# Shaping a minibinder for Commensalibacter NusB

This site on the transcription antitermination protein NusB, from Commensalibacter, mixes oily side chains with amides and charged groups across helices and loops. A binder has to cover the nonpolar surface while compensating polar groups for the water they lose.

Target sequence: MNTNTQITQRPRTLTRIAIVQALFQWEQGTEKAANLIIEQFLLHRIDPQCNEEIYNDGKAYIPNVNLFKNIIQQFVHQHSEIDVILIKTLPKDWPLHRLDPVVRAILRAAITELLNDAKDPPTKVVINEYIDVTHAFCEGDESSLINGILDNISRQLRPENASSADQT

Starting binder, 77 residues: MEEKKKFFKGQIKFAIAVWQSGSKKMAFDTIKYYTEKDPEVMKEALEEALKEVKKGDKEKIFILKEFIKFYKKLLKQ

Modelled complex:
Amino acid sequence: MNTNTQITQRPRTLTRIAIVQALFQWEQGTEKAANLIIEQFLLHRIDPQCNEEIYNDGKAYIPNVNLFKNIIQQFVHQHSEIDVILIKTLPKDWPLHRLDPVVRAILRAAITELLNDAKDPPTKVVINEYIDVTHAFCEGDESSLINGILDNISRQLRPENASSADQT
Amino acid sequence: MEEKKKFFKGQIKFAIAVWQSGSKKMAFDTIKYYTEKDPEVMKEALEEALKEVKKGDKEKIFILKEFIKFYKKLLKQ
């Protein structure tokens, strides 16, 4: 019996999918300004003013706009630093430019969020959210790779949390 | 244009993920946006995405077929 008739992903995961989509667009598209990418998403992709035929029950799920804006702005501002963190952590035979562009966007979004204060949301929550995002795109071993990379990076960025990862 | 098609295929992947995460609206808005940018590249990207999806993944196949129906609707307007 399949119990997956309900939506299995949380609204917070929806917000993070949109963040990853925006970072993918930043890299692969022509527009690099954070404010313009954010404006495009708010106007064209997240706008609740859509054909009612497309809506579920006449309401749109609206991503957390503040989280979305903050992460995009932060990443565009700090993208060089974030990529340095990635390069130092990636396996030697997996250079940054060889990653699938979606996987690279997931890692960039997650690291950007992990650069923020560890207390809300906690490190484990952030990592689990981006693993959930990974499952939306990847069915192979990418989730294990991303989990290992993010766990390693979180120990570098949030060292007081590294030993607490074993306590649950 | 092979780069543009790869980019559009990435956007189709995001639209599928957004649909599966509970927002058909965001999914169709993504399809609409890129269809309007370049309908010929979007046609090729949708066709390739459907060919490349795992044959047993009924939900993704259904979603892609809905995107193709929507794409055709947009072109008739």

All structures and changes in binding described here come from computation rather than experiment. Each step alters the best design so far, called the reference. Substitutions are always in the binder.

## 1. Phe14Asn

Phe14, in helix 1, rests against the target's Val20, Gln21, Phe24, Val102 and Phe137. What happens with asparagine here?

Predicted affinity falls sharply, and the starting design remains the reference. No reliable binding pose emerges, probably because a small polar amide cannot fill this largely hydrophobic pocket.

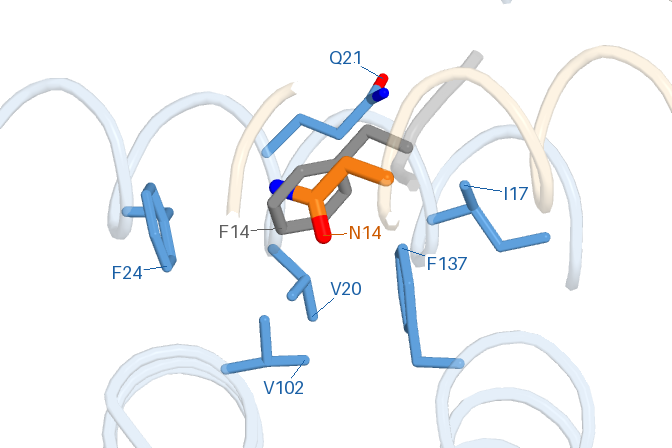
Phe14Asn near target Val20, Phe24, Val102 and Phe137, with the old side chain gray, the new one orange and target residues blue. Only one of the repeated predictions is pictured each time, with dashes for its possible hydrogen bonds; the text goes by what most predictions agree on, which may be fewer bonds.

## 2. Phe7Tyr

Phe7, also in helix 1, touches target Phe24, Gln25, Gln28 and Gly29. How does tyrosine compare?

It scores far above phenylalanine and enters the reference. Tyr7 keeps the same partners, while binder Ala17 and Val18 lose contact with target Ile17 and Leu14, respectively. A hydroxyl may suit the nearby glutamines, but the contacts do not explain the gain.

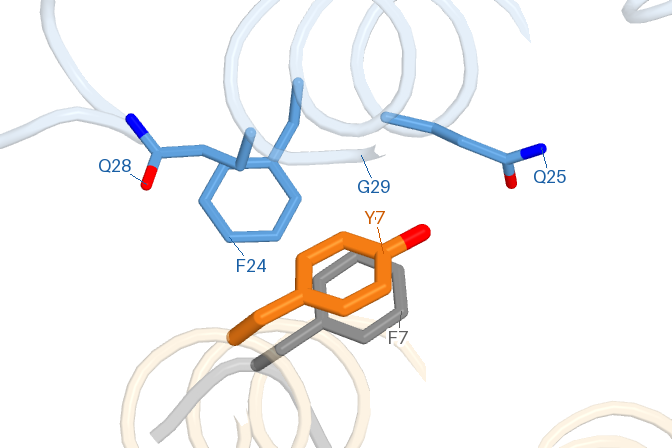
Phe7Tyr beside target Phe24, Gln25, Gln28 and Gly29.

## 3. Phe14Lys

What if lysine takes Phe14's place among the target's valines and phenylalanines?

The variant is far inferior by the score, so Phe14 stays. The binder cannot be placed with confidence, plausibly because burying a charge here is costly.

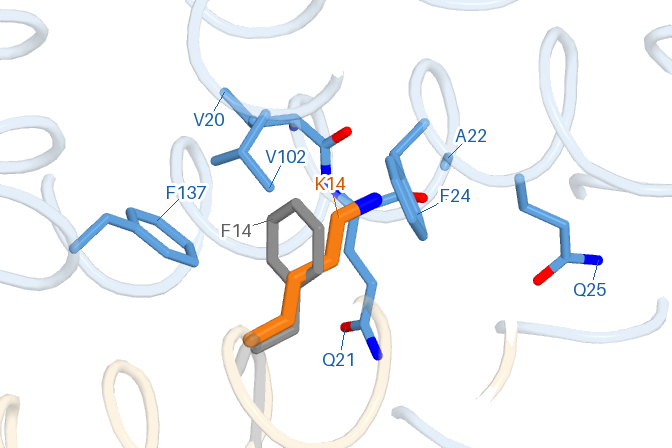
Phe14Lys, laid onto the reference pose, among target Val20, Phe24, Val102 and Phe137.

## 4. Tyr7Gln, Lys13Phe, Val18Asp, Tyr33Asn

In helix 1, Tyr7 covers the patch around target Phe24, Lys13 pairs with target Asp100, and Val18 touches target Ile17. Helix 2's Tyr33 meets target Gln40, His44 and Arg45. What follows when all four change?

Predicted affinity falls steeply, and none is kept. The pose becomes uncertain. Removing two rings or charging a hydrophobic contact could be responsible, but the effects cannot be separated.

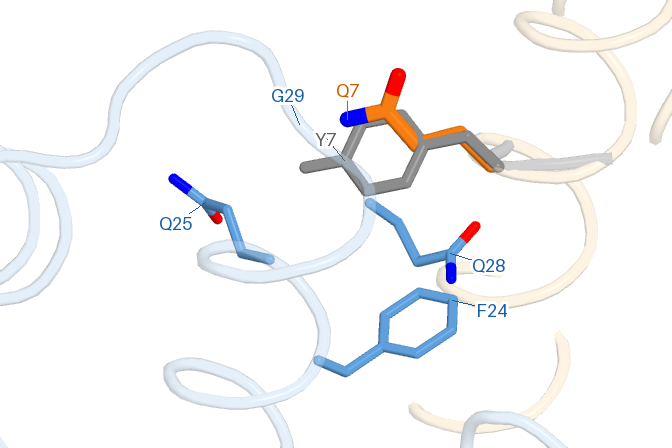
Tyr7Gln, laid onto the reference pose, near target Phe24, Gln25 and Gln28.

## 5. Lys13Ile

Lys13 forms a salt bridge with target Asp100. How does isoleucine fare instead?

It scores far below the reference and is dropped. The binder adopts a different pose, with Ile13 against target Phe24. Exchanging a charge for a branched hydrocarbon may encourage this rearrangement.

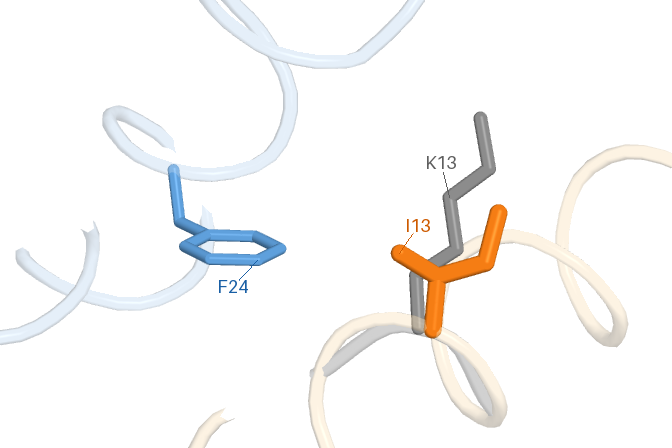
Lys13Ile beside target Phe24, with the old binder laid onto the new pose.

## 6. Asp29Asn

Asp29, in helix 2, only grazes target His44 and Arg45. What does its neutral counterpart do?

Predicted affinity rises greatly, and Asn29 joins the reference. It settles against both residues and hydrogen bonds to Arg45's backbone. The likely advantage is that an amide can donate a hydrogen bond, which a carboxylate cannot. Elsewhere, the binder regains packing with target Leu14, Ile17 and Ile46, though its Gln11 and Tyr33 lose contacts with target Arg45.

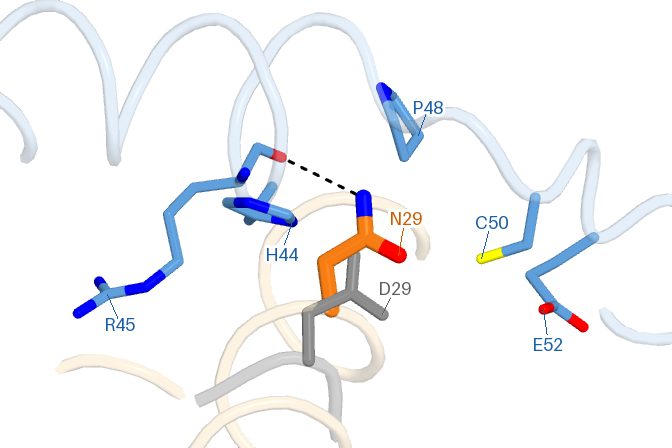
Asp29Asn near target His44, Arg45 and Glu52.

## 7. Gly22Ser

Gly22, in the loop after helix 1, brushes target Tyr61. What comes of giving it a side chain?

Serine is far inferior by the score, and glycine stays. The pose changes, leaving Ser22 in faint contact with target Glu139. The turn may need backbone angles that favor glycine.

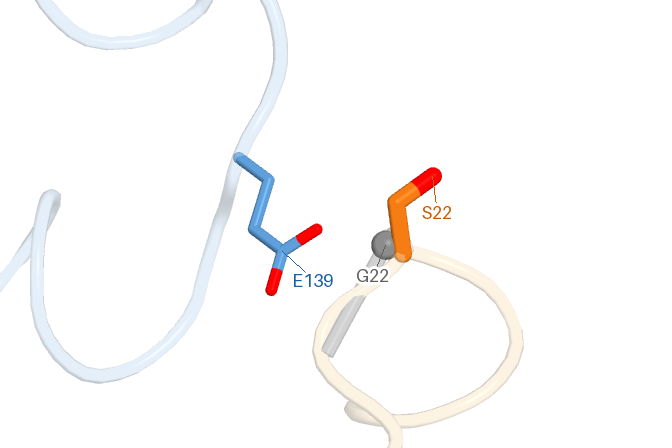
Gly22Ser near target Glu139, with the old binder laid onto the new pose.

## 8. Lys24Gly

Lys24, in helix 2, has no consistent target partner. What happens without its side chain?

Predicted affinity is about unchanged, and the reference keeps lysine. Gly24 only skims target Tyr55, suggesting that this position contributes little.

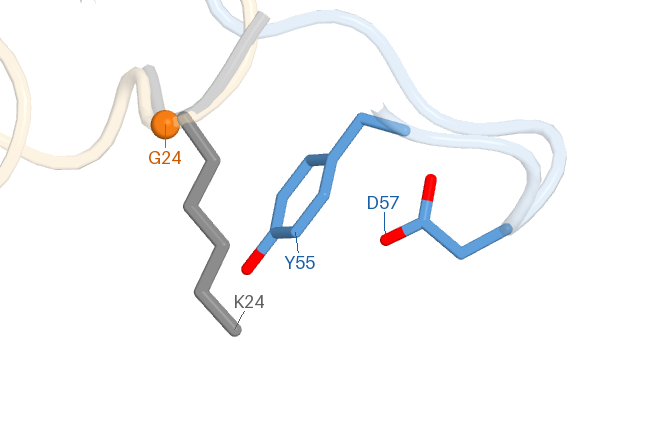
Lys24Gly near target Tyr55 and Asp57.

## 9. Ala17Phe, Lys24Arg, Met26Leu, Asn29Tyr

Helix 1's Ala17 touches target Ile17 and Phe137. In helix 2, Lys24 lacks a steady partner, Met26 meets target Leu14, Ile46 and Pro63, and Asn29 bonds to target Arg45's backbone. How does this combination fare?

It scores far below the reference and is discarded. No dependable pose is found. Crowding at position 17 and loss of the Asn29 amide are both plausible causes.

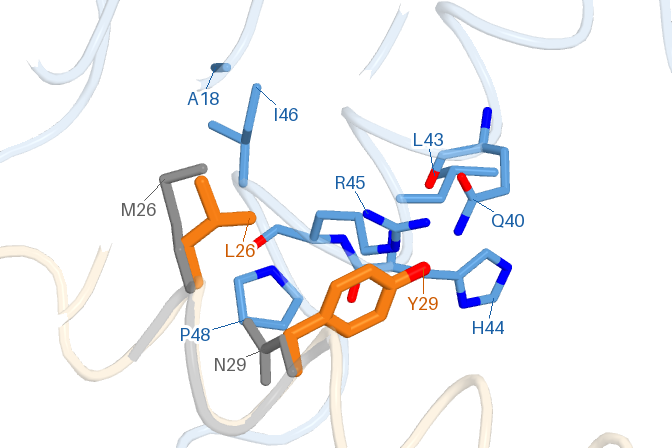
Met26Leu and Asn29Tyr, laid onto the reference pose, near target His44, Arg45 and Ile46.

## 10. Phe28Ala

Phe28, in helix 2, makes no lasting target contact. What does trimming it to alanine do?

The two designs score about level, and Phe28 is retained. Ala28 contacts target Tyr55, as do binder Trp19 and the backbone of binder Glu66. Extra contacts therefore need not raise predicted affinity.

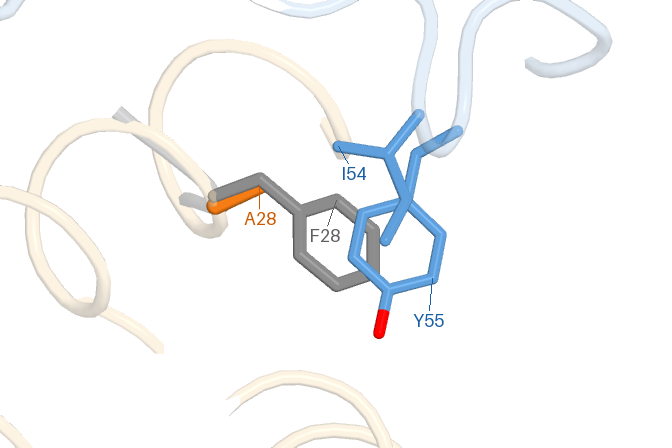
Phe28Ala beside target Ile54 and Tyr55.

## 11. Lys4Ile, Met26Gln, Ala49Leu, Phe70Leu

Met26 lies against target Leu14, Ile46 and Pro63, while the other three, in helices 1, 3 and 4, have no regular target partners. What is their joint effect?

Predicted affinity falls a long way, and the reference stands. Of those partners, Gln26 keeps only Ile46, and helix 1 loses several packing contacts, despite new hydrogen bonds from the binder to target Arg45. Glutamine may be too polar here, though the other substitutions could disturb the fold.

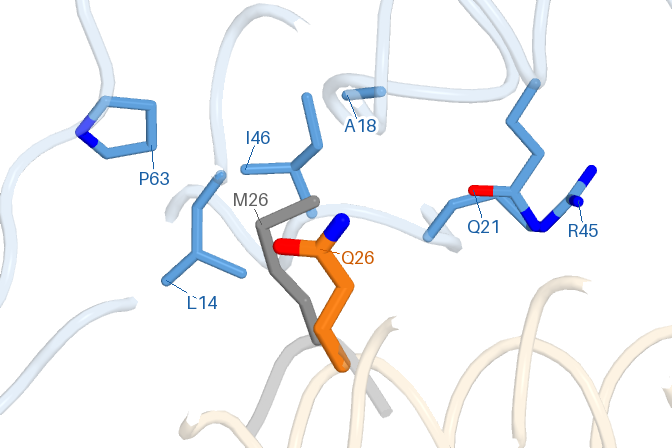
Met26Gln among target Leu14, Ile46 and Pro63.

## 12. Asn29Leu

Asn29 touches target His44 and Arg45, bonding to the latter's backbone. How does similarly sized leucine compare?

By the score it is far inferior, so asparagine stays. The complex has no trustworthy pose. Like aspartate, leucine lacks a side-chain donor, supporting the inference that the hydrogen bond matters.

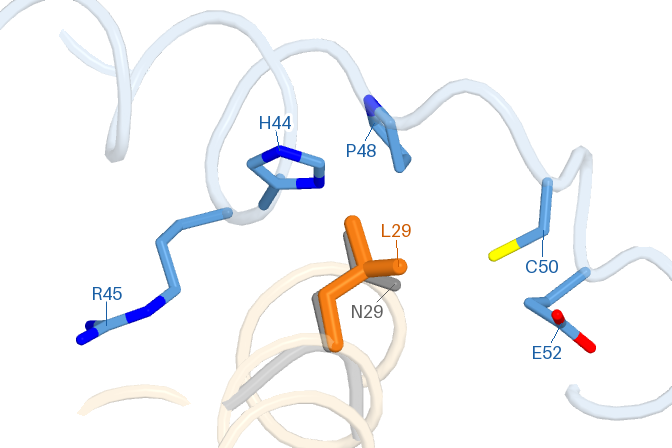
Asn29Leu, laid onto the reference pose, near target His44 and Arg45.

## 13. Gly22Leu, Ser23Ala, Lys25Met, Phe28Trp

In the loop, Gly22 grazes target Tyr61 and Ser23 rests on target Leu14. In helix 2, Lys25 brushes target Cys50 and Phe28 has no steady partner. What follows from these four hydrophobic replacements?

The variant scores far below the reference and is set aside. Its placement is unreliable. Losing glycine may again strain the turn, although this step cannot isolate that.

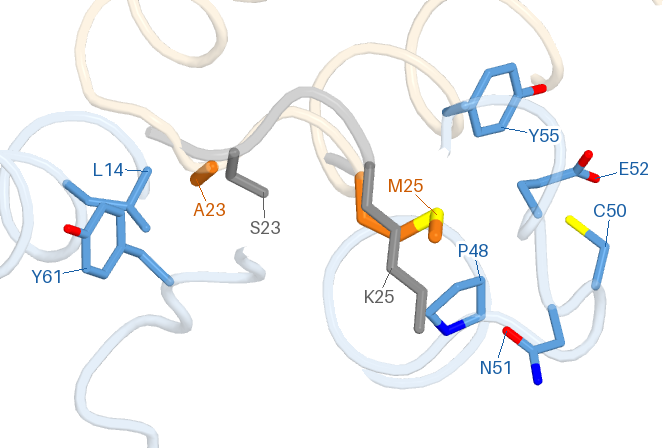
Ser23Ala and Lys25Met, laid onto the reference pose, near target Leu14, Cys50 and Tyr61.

## 14. Val18Ile, Ser21Ala, Ser23Asn, Val41Ile

Val18 and Ser21 in helix 1 and Ser23 in the loop all touch target Leu14, with Val18 also reaching target Ile17. Helix 3's Val41 has no consistent target contact. How do these substitutions fare together?

Predicted affinity rises, and all four enter the reference. Ile18, Ala21 and Asn23 still touch target Leu14, while Asn23 and the Gly22 backbone now hydrogen bond to target Tyr61's backbone. Target Arg45 gains a bond to binder Thr30 and loses one to binder Tyr34. Better loop anchoring may explain the gain, but no single substitution can be credited.

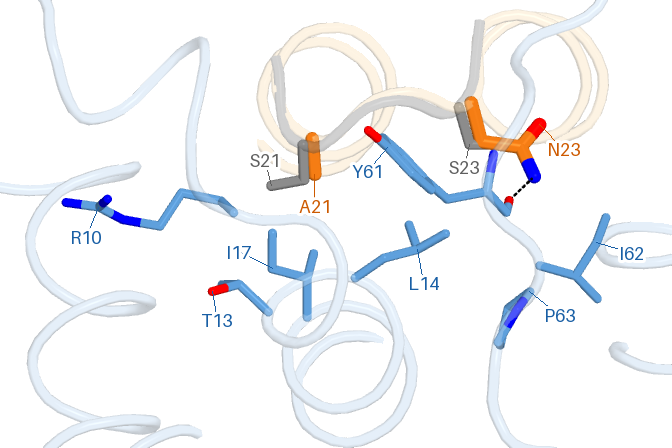
Ser21Ala and Ser23Asn near target Leu14, Ile17 and Tyr61.

## 15. Lys73Val

Lys73, in helix 4, just reaches target Ile54. What changes with valine?

Predicted affinity holds roughly steady, and lysine is kept. Val73 has no lasting target contact, and binder Lys25 loses its packing with target Tyr55. Both interactions appear peripheral.

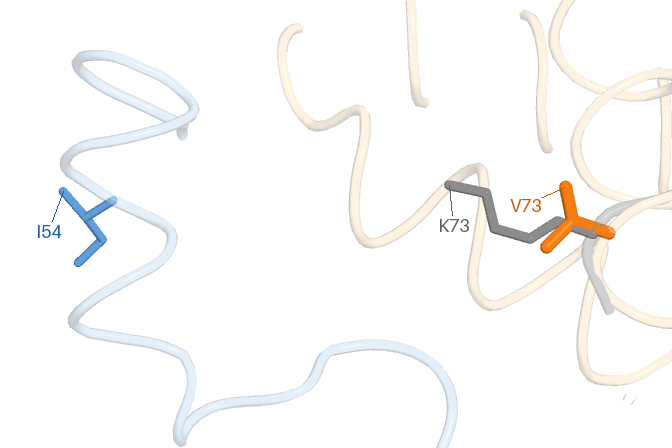
Lys73Val near target Ile54.

## 16. Phe28Glu, Thr30Val, Tyr33Trp, Lys73Arg

Along helix 2, Phe28 now touches target Tyr55, Thr30 hydrogen bonds to target Gln21 and Arg45, and Tyr33 leans on target Gln40 and Arg45. Lys73 skims target Ile54. What results from replacing them?

The design is far inferior by the score, leaving the reference unchanged. No pose is predicted confidently. Valine cannot make threonine's side-chain hydrogen bonds, a likely cost, though the other substitutions may contribute.

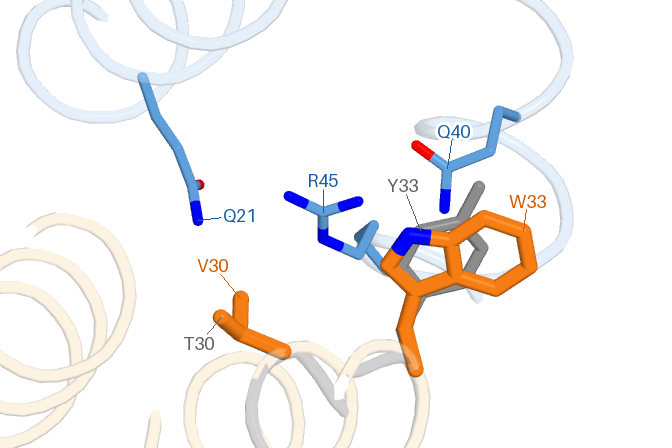
Tyr33Trp and Thr30Val, laid onto the reference pose, near target Gln21, Gln40 and Arg45.

## What this target wants

The best design comes from step 14 and scores far above the start, with a confidently predicted interface. It carries Phe7Tyr, Val18Ile, Ser21Ala, Ser23Asn, Asp29Asn and Val41Ile.

Final sequence: MEEKKKYFKGQIKFAIAIWQAGNKKMAFNTIKYYTEKDPEIMKEALEEALKEVKKGDKEKIFILKEFIKFYKKLLKQ

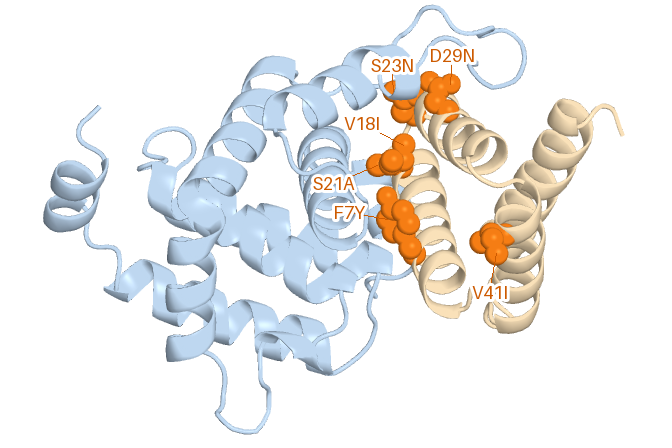
The final complex, with the target pale blue, the binder pale orange and side chains that differ from the start as orange spheres.

The predictions favor a hydrophobic anchor bordered by well-placed polar groups. Single substitutions give the clearest evidence: phenylalanine at binder position 14 for the nonpolar pocket, tyrosine at 7 beside the target's glutamines, asparagine at 29 for target Arg45's backbone, lysine at 13 and glycine at 22.

Combined substitutions suggest, less firmly, nonpolar residues at binder positions 18 and 21 against target Leu14, a small residue at 17, methionine at 26, tyrosine at 33, and hydrogen-bonding side chains at 23 and 30. Positions 24, 28 and 73 each tolerate a smaller residue.

The predictions disfavor a polar or charged residue at binder position 14, isoleucine at 13, a side chain at 22, and an acidic or purely hydrophobic residue at 29.